Scientist: The target is an XRE family transcriptional regulator from Bacteroidota: MESPSHLRHIGAMVKQAREYRGLSQEKLAENAALRRATIVDIELGKTNFEINTLVRIASALNFYLDVNLTPAD

The starting nanobody, numbered sequentially along its chain, is: QVQLVETGGGLVQAGGSLRLSCAASGNISSIEANGWFRQAPGKQRELVAAISRDGIKLYADSVKGRFTISRDNTKGSVYLQMNSLKPEDTAVYYCAARVDGGDPFGLDYWGRGTQVTVSS

Predicted complex (target, then binder):
């Protein structure tokens, strides 16, 4: 079974942001009050996380999260 | 392989606006996330804004409310609308694309950059 593509895409963005903040997965997990395995799985697109988890990750990275609905074509 | 080209930089007075564009070519369907970075003289390159392919966005505190990242999924183009510009926004701006977000195969592709200069 393959992970949904949107989970992979979000994971790629999280990894990009974490790496350019210079944080390890462990340190990000500590700052977000999550398990390290949770960060690993999110970055690999392997878990269907709750939106609050993403908010906590963005806050721990000192970024503001912006989510919008765009009409599908 | 992905190639990225930034356009839209230039000289602008403080309080002004610029719109940066990032044209992508090559295997654009493999891009999973995009980012705009900037580097001022003597400083480290910093991530200014990021967008997932599905439109989830992150902004640095320094640009929140002033800059907007967007992506045209049909063309694979990425944009940075910069409003209320300040002299401290002066930098070379780079667009980047992340392909295959898995750890061993994650690759970042970069444009050559475009200069943004904000005069007081």
């Amino acid at each position: 079974m393959e992970s949904p593509s949107h989970l992979r895409h979000i994971g790629a963005m999280v990894k990009q942001a974490r790496e350019y903040r210079g944080l390890s997965q462990e340190k990000l997990a500590e700052n977000a009050a999550l398990r390290r395995a949770t960060i690993v799985d999110i970055e690999l697109g392997k878990t269907n996380f709750e939106i609050n988890t993403l908010v906590r990750i963005a806050s721990a990275l000192n970024f503001y999260l912006d989510v919008n609905l765009t009409p599908a074509d | 392989q992905v190639q990225l080209v930034e356009t839209g930089g230039g000289l602008v007075q403080a309080g002004g606006s610029l719109r940066l564009s990032c044209a992508a070519s090559g295997n654009i369907s493999s891009i999973e996330a995009n980012g705009w970075f900037r580097q001022a003289p003597g400083k480290q390159r910093e991530l200014v804004a990021a967008i997932s392919r599905d439109g989830i966005k992150l902004y640095a505190d320094s640009v929140k409310g002033r800059f907007t990242i967007s992506r045209d999924n049909t063309k694979g183009s990425v944009y940075l609308q910069m409003n209320s510009l300040k002299p401290e926004d002066t930098a070379v701006y780079y667009c980047a694309a992340r392909v295959d977000g898995g750890d061993p195969f994650g690759l970042d592709y970069w444009g050559r950059g475009t200069q943004v200069t904000v005069s007081s």

Colleague: Every structure and binding outcome here is predicted rather than measured.

Scientist: What does Gly35Met/Asp54Phe do to the binder?

Colleague: It is predicted to weaken binding. Gly35 in CDR1 grazes target Gln16, while Asp54 in CDR2 rests against target His6 and hydrogen-bonds to His9. The variant has no reliable placement, so crowding by the larger side chains is only a guess.

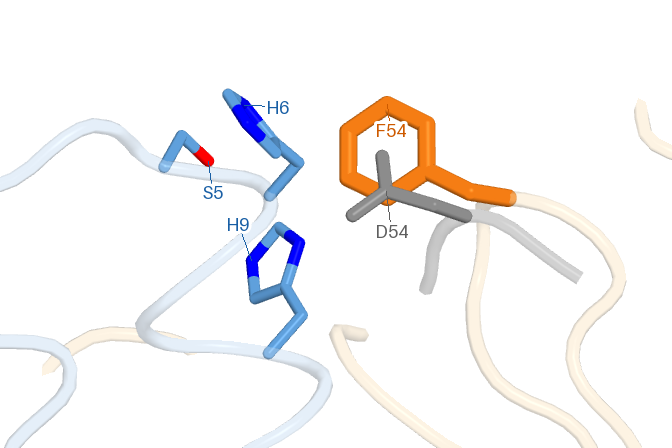
Binder Asp54Phe, with the old side chain gray, the new one orange, and target Ser5, His6 and His9 blue. Throughout, dashed lines are the polar contacts of just the one model drawn; the text follows the consensus of the predictions, so the two can differ.

Scientist: And Ile56Trp/Arg98Leu, again from the starting sequence?

Colleague: This too is predicted to weaken binding. Ile56 in CDR2 meets the target's hydrophobic Ile10, Met13 and Val67, and Arg98 in CDR3 forms a salt bridge with target Glu19. The new complex is uncertain, but tryptophan may be too bulky, and leucine cannot pair with a charge.

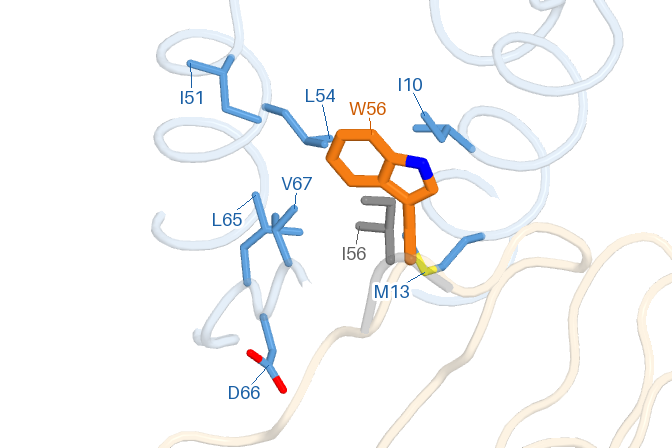
Binder Ile56Trp near target Ile10, Met13 and Val67.

Scientist: What about Glu32Leu/Phe105Ser?

Colleague: That pair is predicted to strengthen binding and becomes the parent sequence. In CDR1, leucine gives up glutamate's salt bridge to target Arg8, keeps His9 and adds Ala12, a suitable nonpolar partner. Binder Asp100 takes over pairing with Arg8. In CDR3, Ser105 brushes target Lys15, where phenylalanine has no lasting contact. Either edit could be responsible.

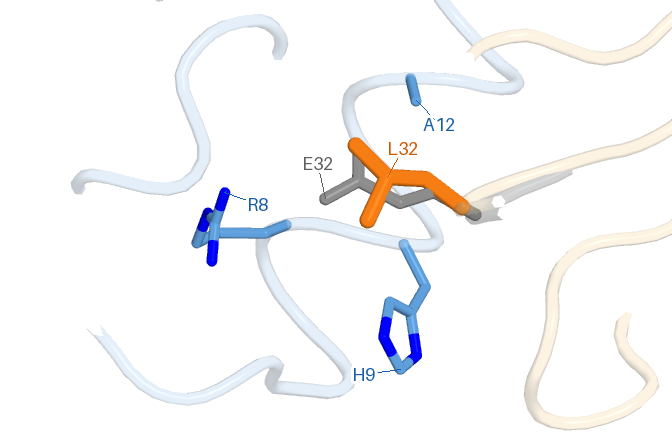
Binder Glu32Leu beside target Arg8, His9 and Ala12.

Scientist: How does adding Ser29Asp/Gly106Asp fare?

Colleague: It is predicted to strengthen binding, so both edits carry forward. Position 29 in CDR1 makes no consistent contact before or after, and position 106 in CDR3 gains only a glancing touch on target Ala12. The contacts don't explain the gain.

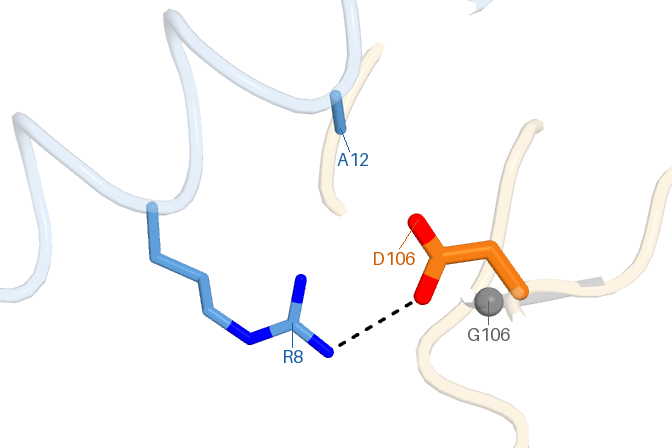
Binder Gly106Asp with target Arg8 and Ala12.

Scientist: And Pro104Gly/Asp106Asn, both in CDR3?

Colleague: Together they are predicted to strengthen binding greatly, giving a new parent sequence. Pro104 has no stable contact, whereas glycine skims target Lys15 and Leu44. Asn106 keeps the light touch on target Ala12 and also brushes Lys15. Binder Arg98 no longer sits near that like-charged lysine, and binder Ala33 leaves Ala12. Perhaps a more flexible loop settles better, though such faint contacts hardly establish that.

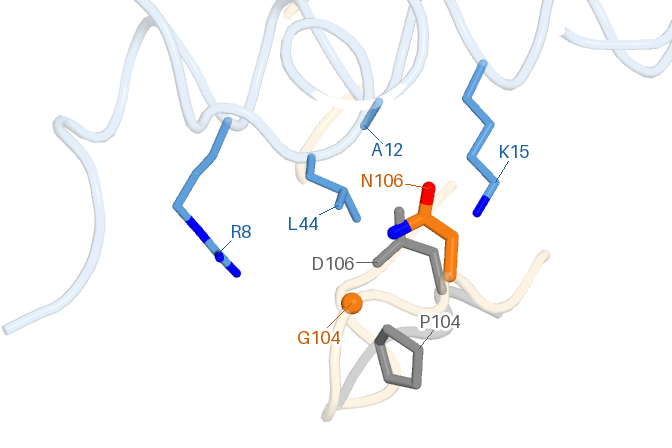
Binder Pro104Gly/Asp106Asn near target Ala12, Lys15 and Leu44.

Scientist: What happens with Ile56Pro/Arg98Met?

Colleague: The design is predicted to weaken binding, so the parent sequence stays. Proline keeps target Ile10 but loses Met13 and Val67. Methionine lies along target Ala12, Lys15 and Gln16 without the Glu19 salt bridge, and binder Asp108 and Trp110 lose target Tyr20. Both hydrophobic and polar losses may contribute.

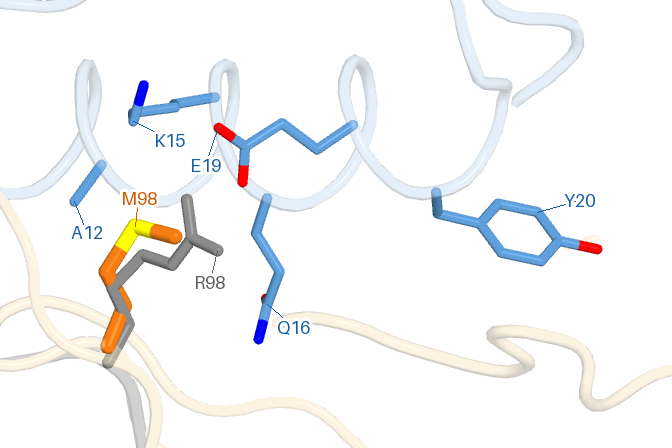
Binder Arg98Met with target Ala12, Lys15, Gln16 and Glu19.

Scientist: And Asp54Ala/Arg98Met?

Colleague: That is predicted to weaken binding sharply. No dependable complex emerges, but these side chains can supply neither the hydrogen bond to target His9 nor the salt bridge to Glu19.

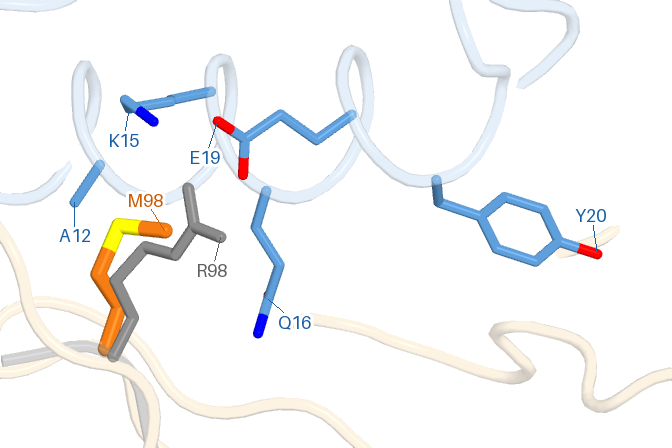
Binder Arg98Met near target Gln16, Glu19 and Tyr20.

Scientist: What about Asp54Glu/Lys57Phe in CDR2?

Colleague: It is predicted to weaken binding. Glutamate retains the hydrogen bond to target His9, and phenylalanine keeps the backbone bond to target Asp66 while reaching Asn68. However, binder Ser52 loses target His9 and Ile10, and binder Asp100 loses target Arg8, which may outweigh the additions.

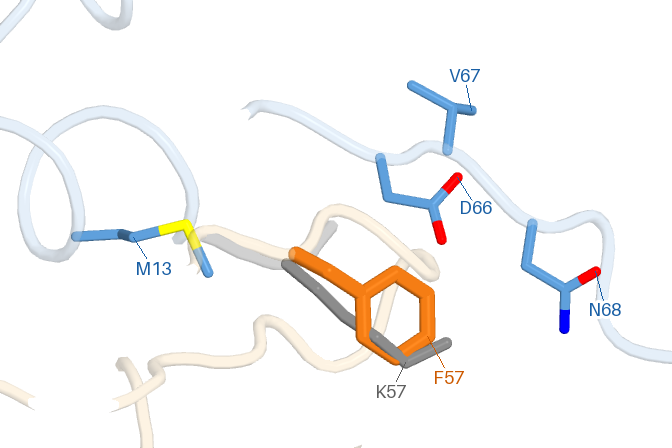
Binder Lys57Phe beside target Asp66, Val67 and Asn68.

Scientist: How does Leu32Thr/Asp100Tyr do?

Colleague: This pair is predicted to weaken binding considerably, and the binder's placement becomes unclear. Threonine offers target His9 and Ala12 less nonpolar surface than leucine, while tyrosine in CDR3 lacks the charge that pairs with target Arg8. Either could matter.

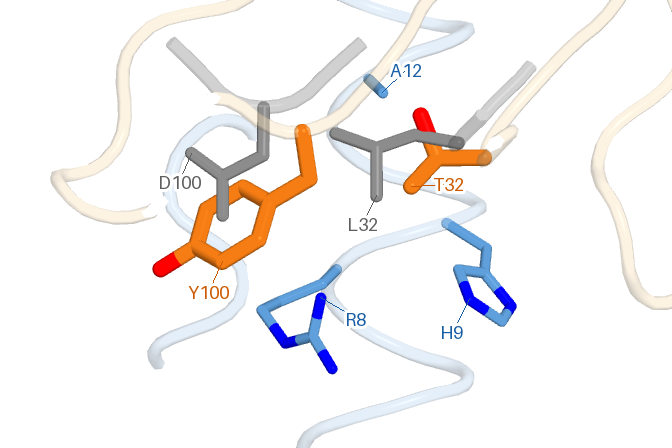
Binder Leu32Thr/Asp100Tyr with target Arg8, His9 and Ala12.

Scientist: And Leu32Arg/Leu58Arg?

Colleague: These are predicted to weaken binding greatly. Leu58 in CDR2 nestles against target Met13, Phe63 and Leu65, where burying a charge is probably costly, and Arg32 might repel target Arg8. Without a trustworthy structure, both remain inferences.

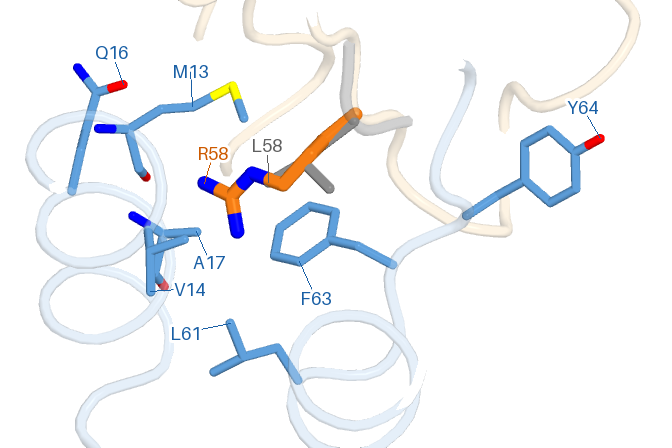
Binder Leu58Arg, overlaid on the parent sequence's pose, near target Met13 and Phe63.

Scientist: What does Asp54Lys/Arg98Asp do?

Colleague: Reversing both charges is predicted to weaken binding severely. The new contacts are unresolved, but aspartate could repel target Glu19, which arginine attracts, and lysine may suit target His6 and His9 poorly.

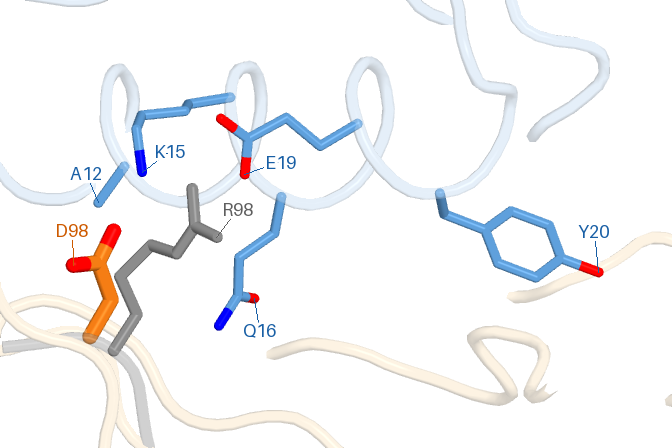
Binder Arg98Asp with target Lys15, Gln16 and Glu19.

Scientist: And the CDR2 neighbours, Asp54Thr/Gly55Arg?

Colleague: They are predicted to weaken binding markedly. Threonine keeps target His6 but loses His9. Gly55 only grazes target Asp66, whereas arginine forms a salt bridge with Asp73. That bridge, at the chain's possibly mobile end, may be worth little, and replacing glycine may strain the loop.

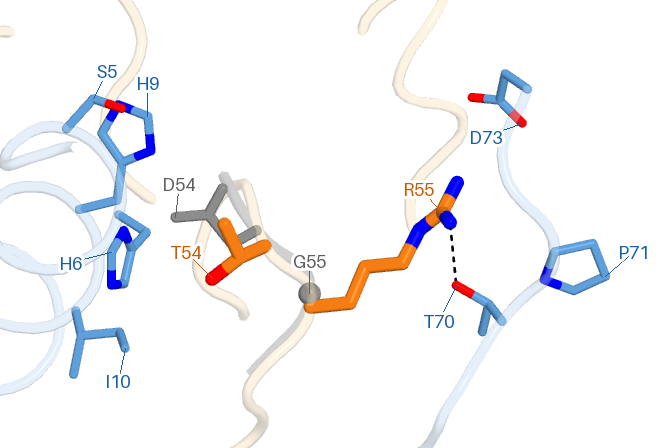
Binder Asp54Thr/Gly55Arg with target His6, His9 and Asp73.

Scientist: What about Ala33Pro/Gly35Val in CDR1?

Colleague: That design is predicted to weaken binding by a wide margin, leaving no convincing arrangement. Ala33 touches target Met13, and Gly35 just reaches target Gln16. Proline might distort the backbone, or valine might lack room.

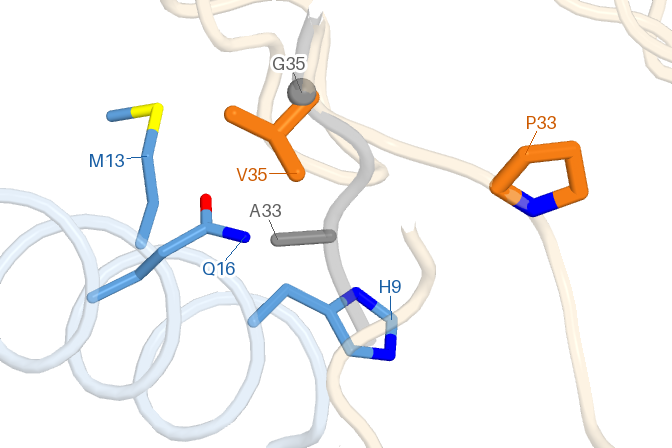
Binder Ala33Pro/Gly35Val, overlaid on the parent sequence's pose, near target His9, Met13 and Gln16.

Scientist: And Gly55Asn/Arg98Tyr?

Colleague: It is predicted to weaken binding substantially. Asparagine adds only a faint touch on target Thr70. Tyrosine covers target Ala12, Lys15 and Gln16 but forfeits the Glu19 salt bridge. Target Tyr20 trades binder Asp108 and Trp110 for Leu47, and binder Ala60 loses target Phe63, suggesting a less favorable seating.

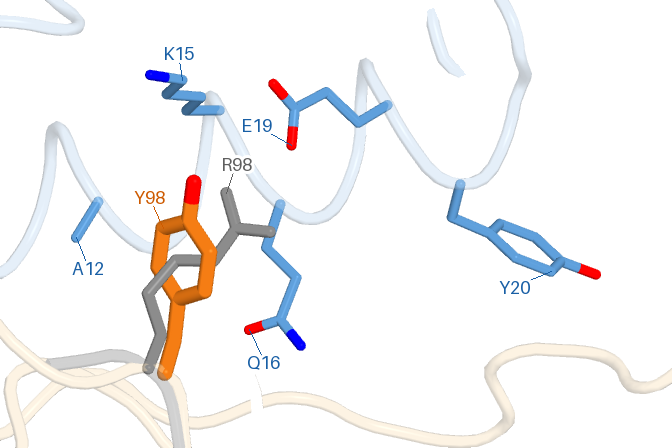
Binder Arg98Tyr near target Gln16, Glu19 and Tyr20.

Scientist: How does Asp54Asn/Tyr59Gln compare?

Colleague: It is predicted to leave binding about the same, so the parent sequence stands. Asparagine contacts target His6 and Ile10 without the His9 hydrogen bond. Gln59 in CDR2 keeps the backbone bond to target Tyr64, which needs no particular side chain. Binder Asp100 loses target Arg8, while binder Asp61 gains a backbone bond to target Asn62, possibly compensating.

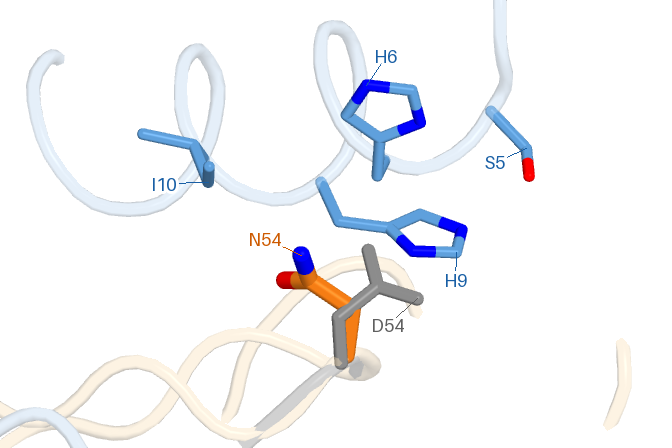
Binder Asp54Asn beside target His6, His9 and Ile10.

Scientist: And Ile56Val/Tyr59Leu?

Colleague: Predicted binding is essentially unchanged, and neither edit is kept. Valine loses target Val67 but holds Ile10 and Met13, and leucine preserves the backbone bond to target Tyr64. The main interactions apparently survive.

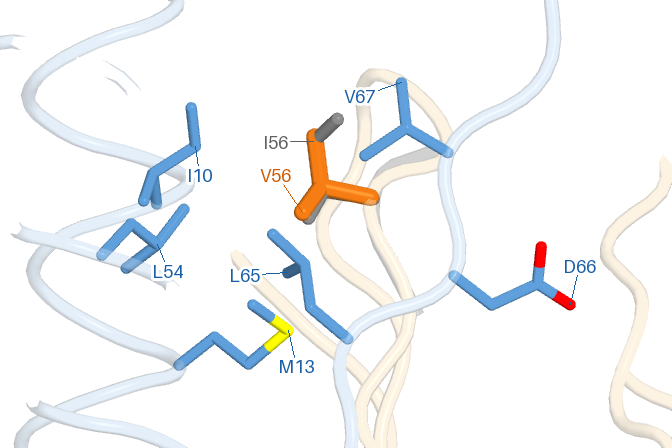
Binder Ile56Val with target Ile10, Met13 and Val67.

Scientist: What about Ile56Leu/Ala96Phe?

Colleague: The combination is predicted to weaken binding greatly. Leucine keeps isoleucine's partners and adds target Leu54 and Leu65. In CDR3, phenylalanine presses on target Gln16, which alanine merely brushes. Yet target Tyr20 again trades binder Asp108 and Trp110 for Leu47, and binder Ala60 loses target Phe63. The extra bulk may shift the interface.

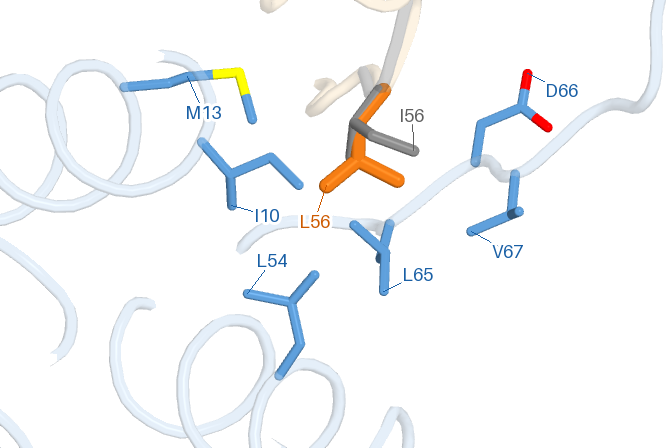
Binder Ile56Leu among target Ile10, Met13, Leu54, Leu65 and Val67.

Scientist: Which design comes out best overall?

Colleague: The one carrying Ser29Asp/Glu32Leu/Pro104Gly/Phe105Ser/Gly106Asn. These edits are predicted to strengthen binding greatly over the start, with a confidently modelled interface. Its sequence is: QVQLVETGGGLVQAGGSLRLSCAASGNIDSILANGWFRQAPGKQRELVAAISRDGIKLYADSVKGRFTISRDNTKGSVYLQMNSLKPEDTAVYYCAARVDGGDGSNLDYWGRGTQVTVSS

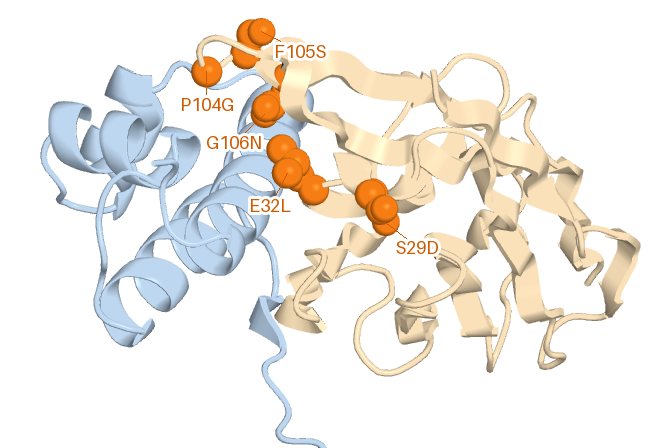
The final complex, target pale blue and binder pale orange, with side chains that differ from the start as orange spheres.

Scientist: So what does this target want from a binder?

Colleague: The predictions favor a hydrophobic center, with binder Ile56 and Leu58 covering target Ile10, Met13, Phe63 and Leu65, and small residues at 33, 50 and 52 around Met13. Binder positions 57 and 59 pair through their backbones with the target's strand. Valine at 56 and glutamine or leucine at 59 appear tolerated.

Along the target's helix, they favor binder Leu32 against His9 and Ala12, Arg98 opposite Glu19, and Asp108 with framework Phe37 and Trp110 around Tyr20. Binder Asp54 and Asp100 suit target His9 and Arg8, although the design with Asn54 holds level without either interaction. Gly104, Ser105 and Asn106 make a favored CDR3 stretch despite little contact.

They disfavor designs that replace binder Arg98, Gly35 or Gly55, put a charge at 58, or add bulk at 96. Because the edits come in pairs, each single-position preference remains an inference.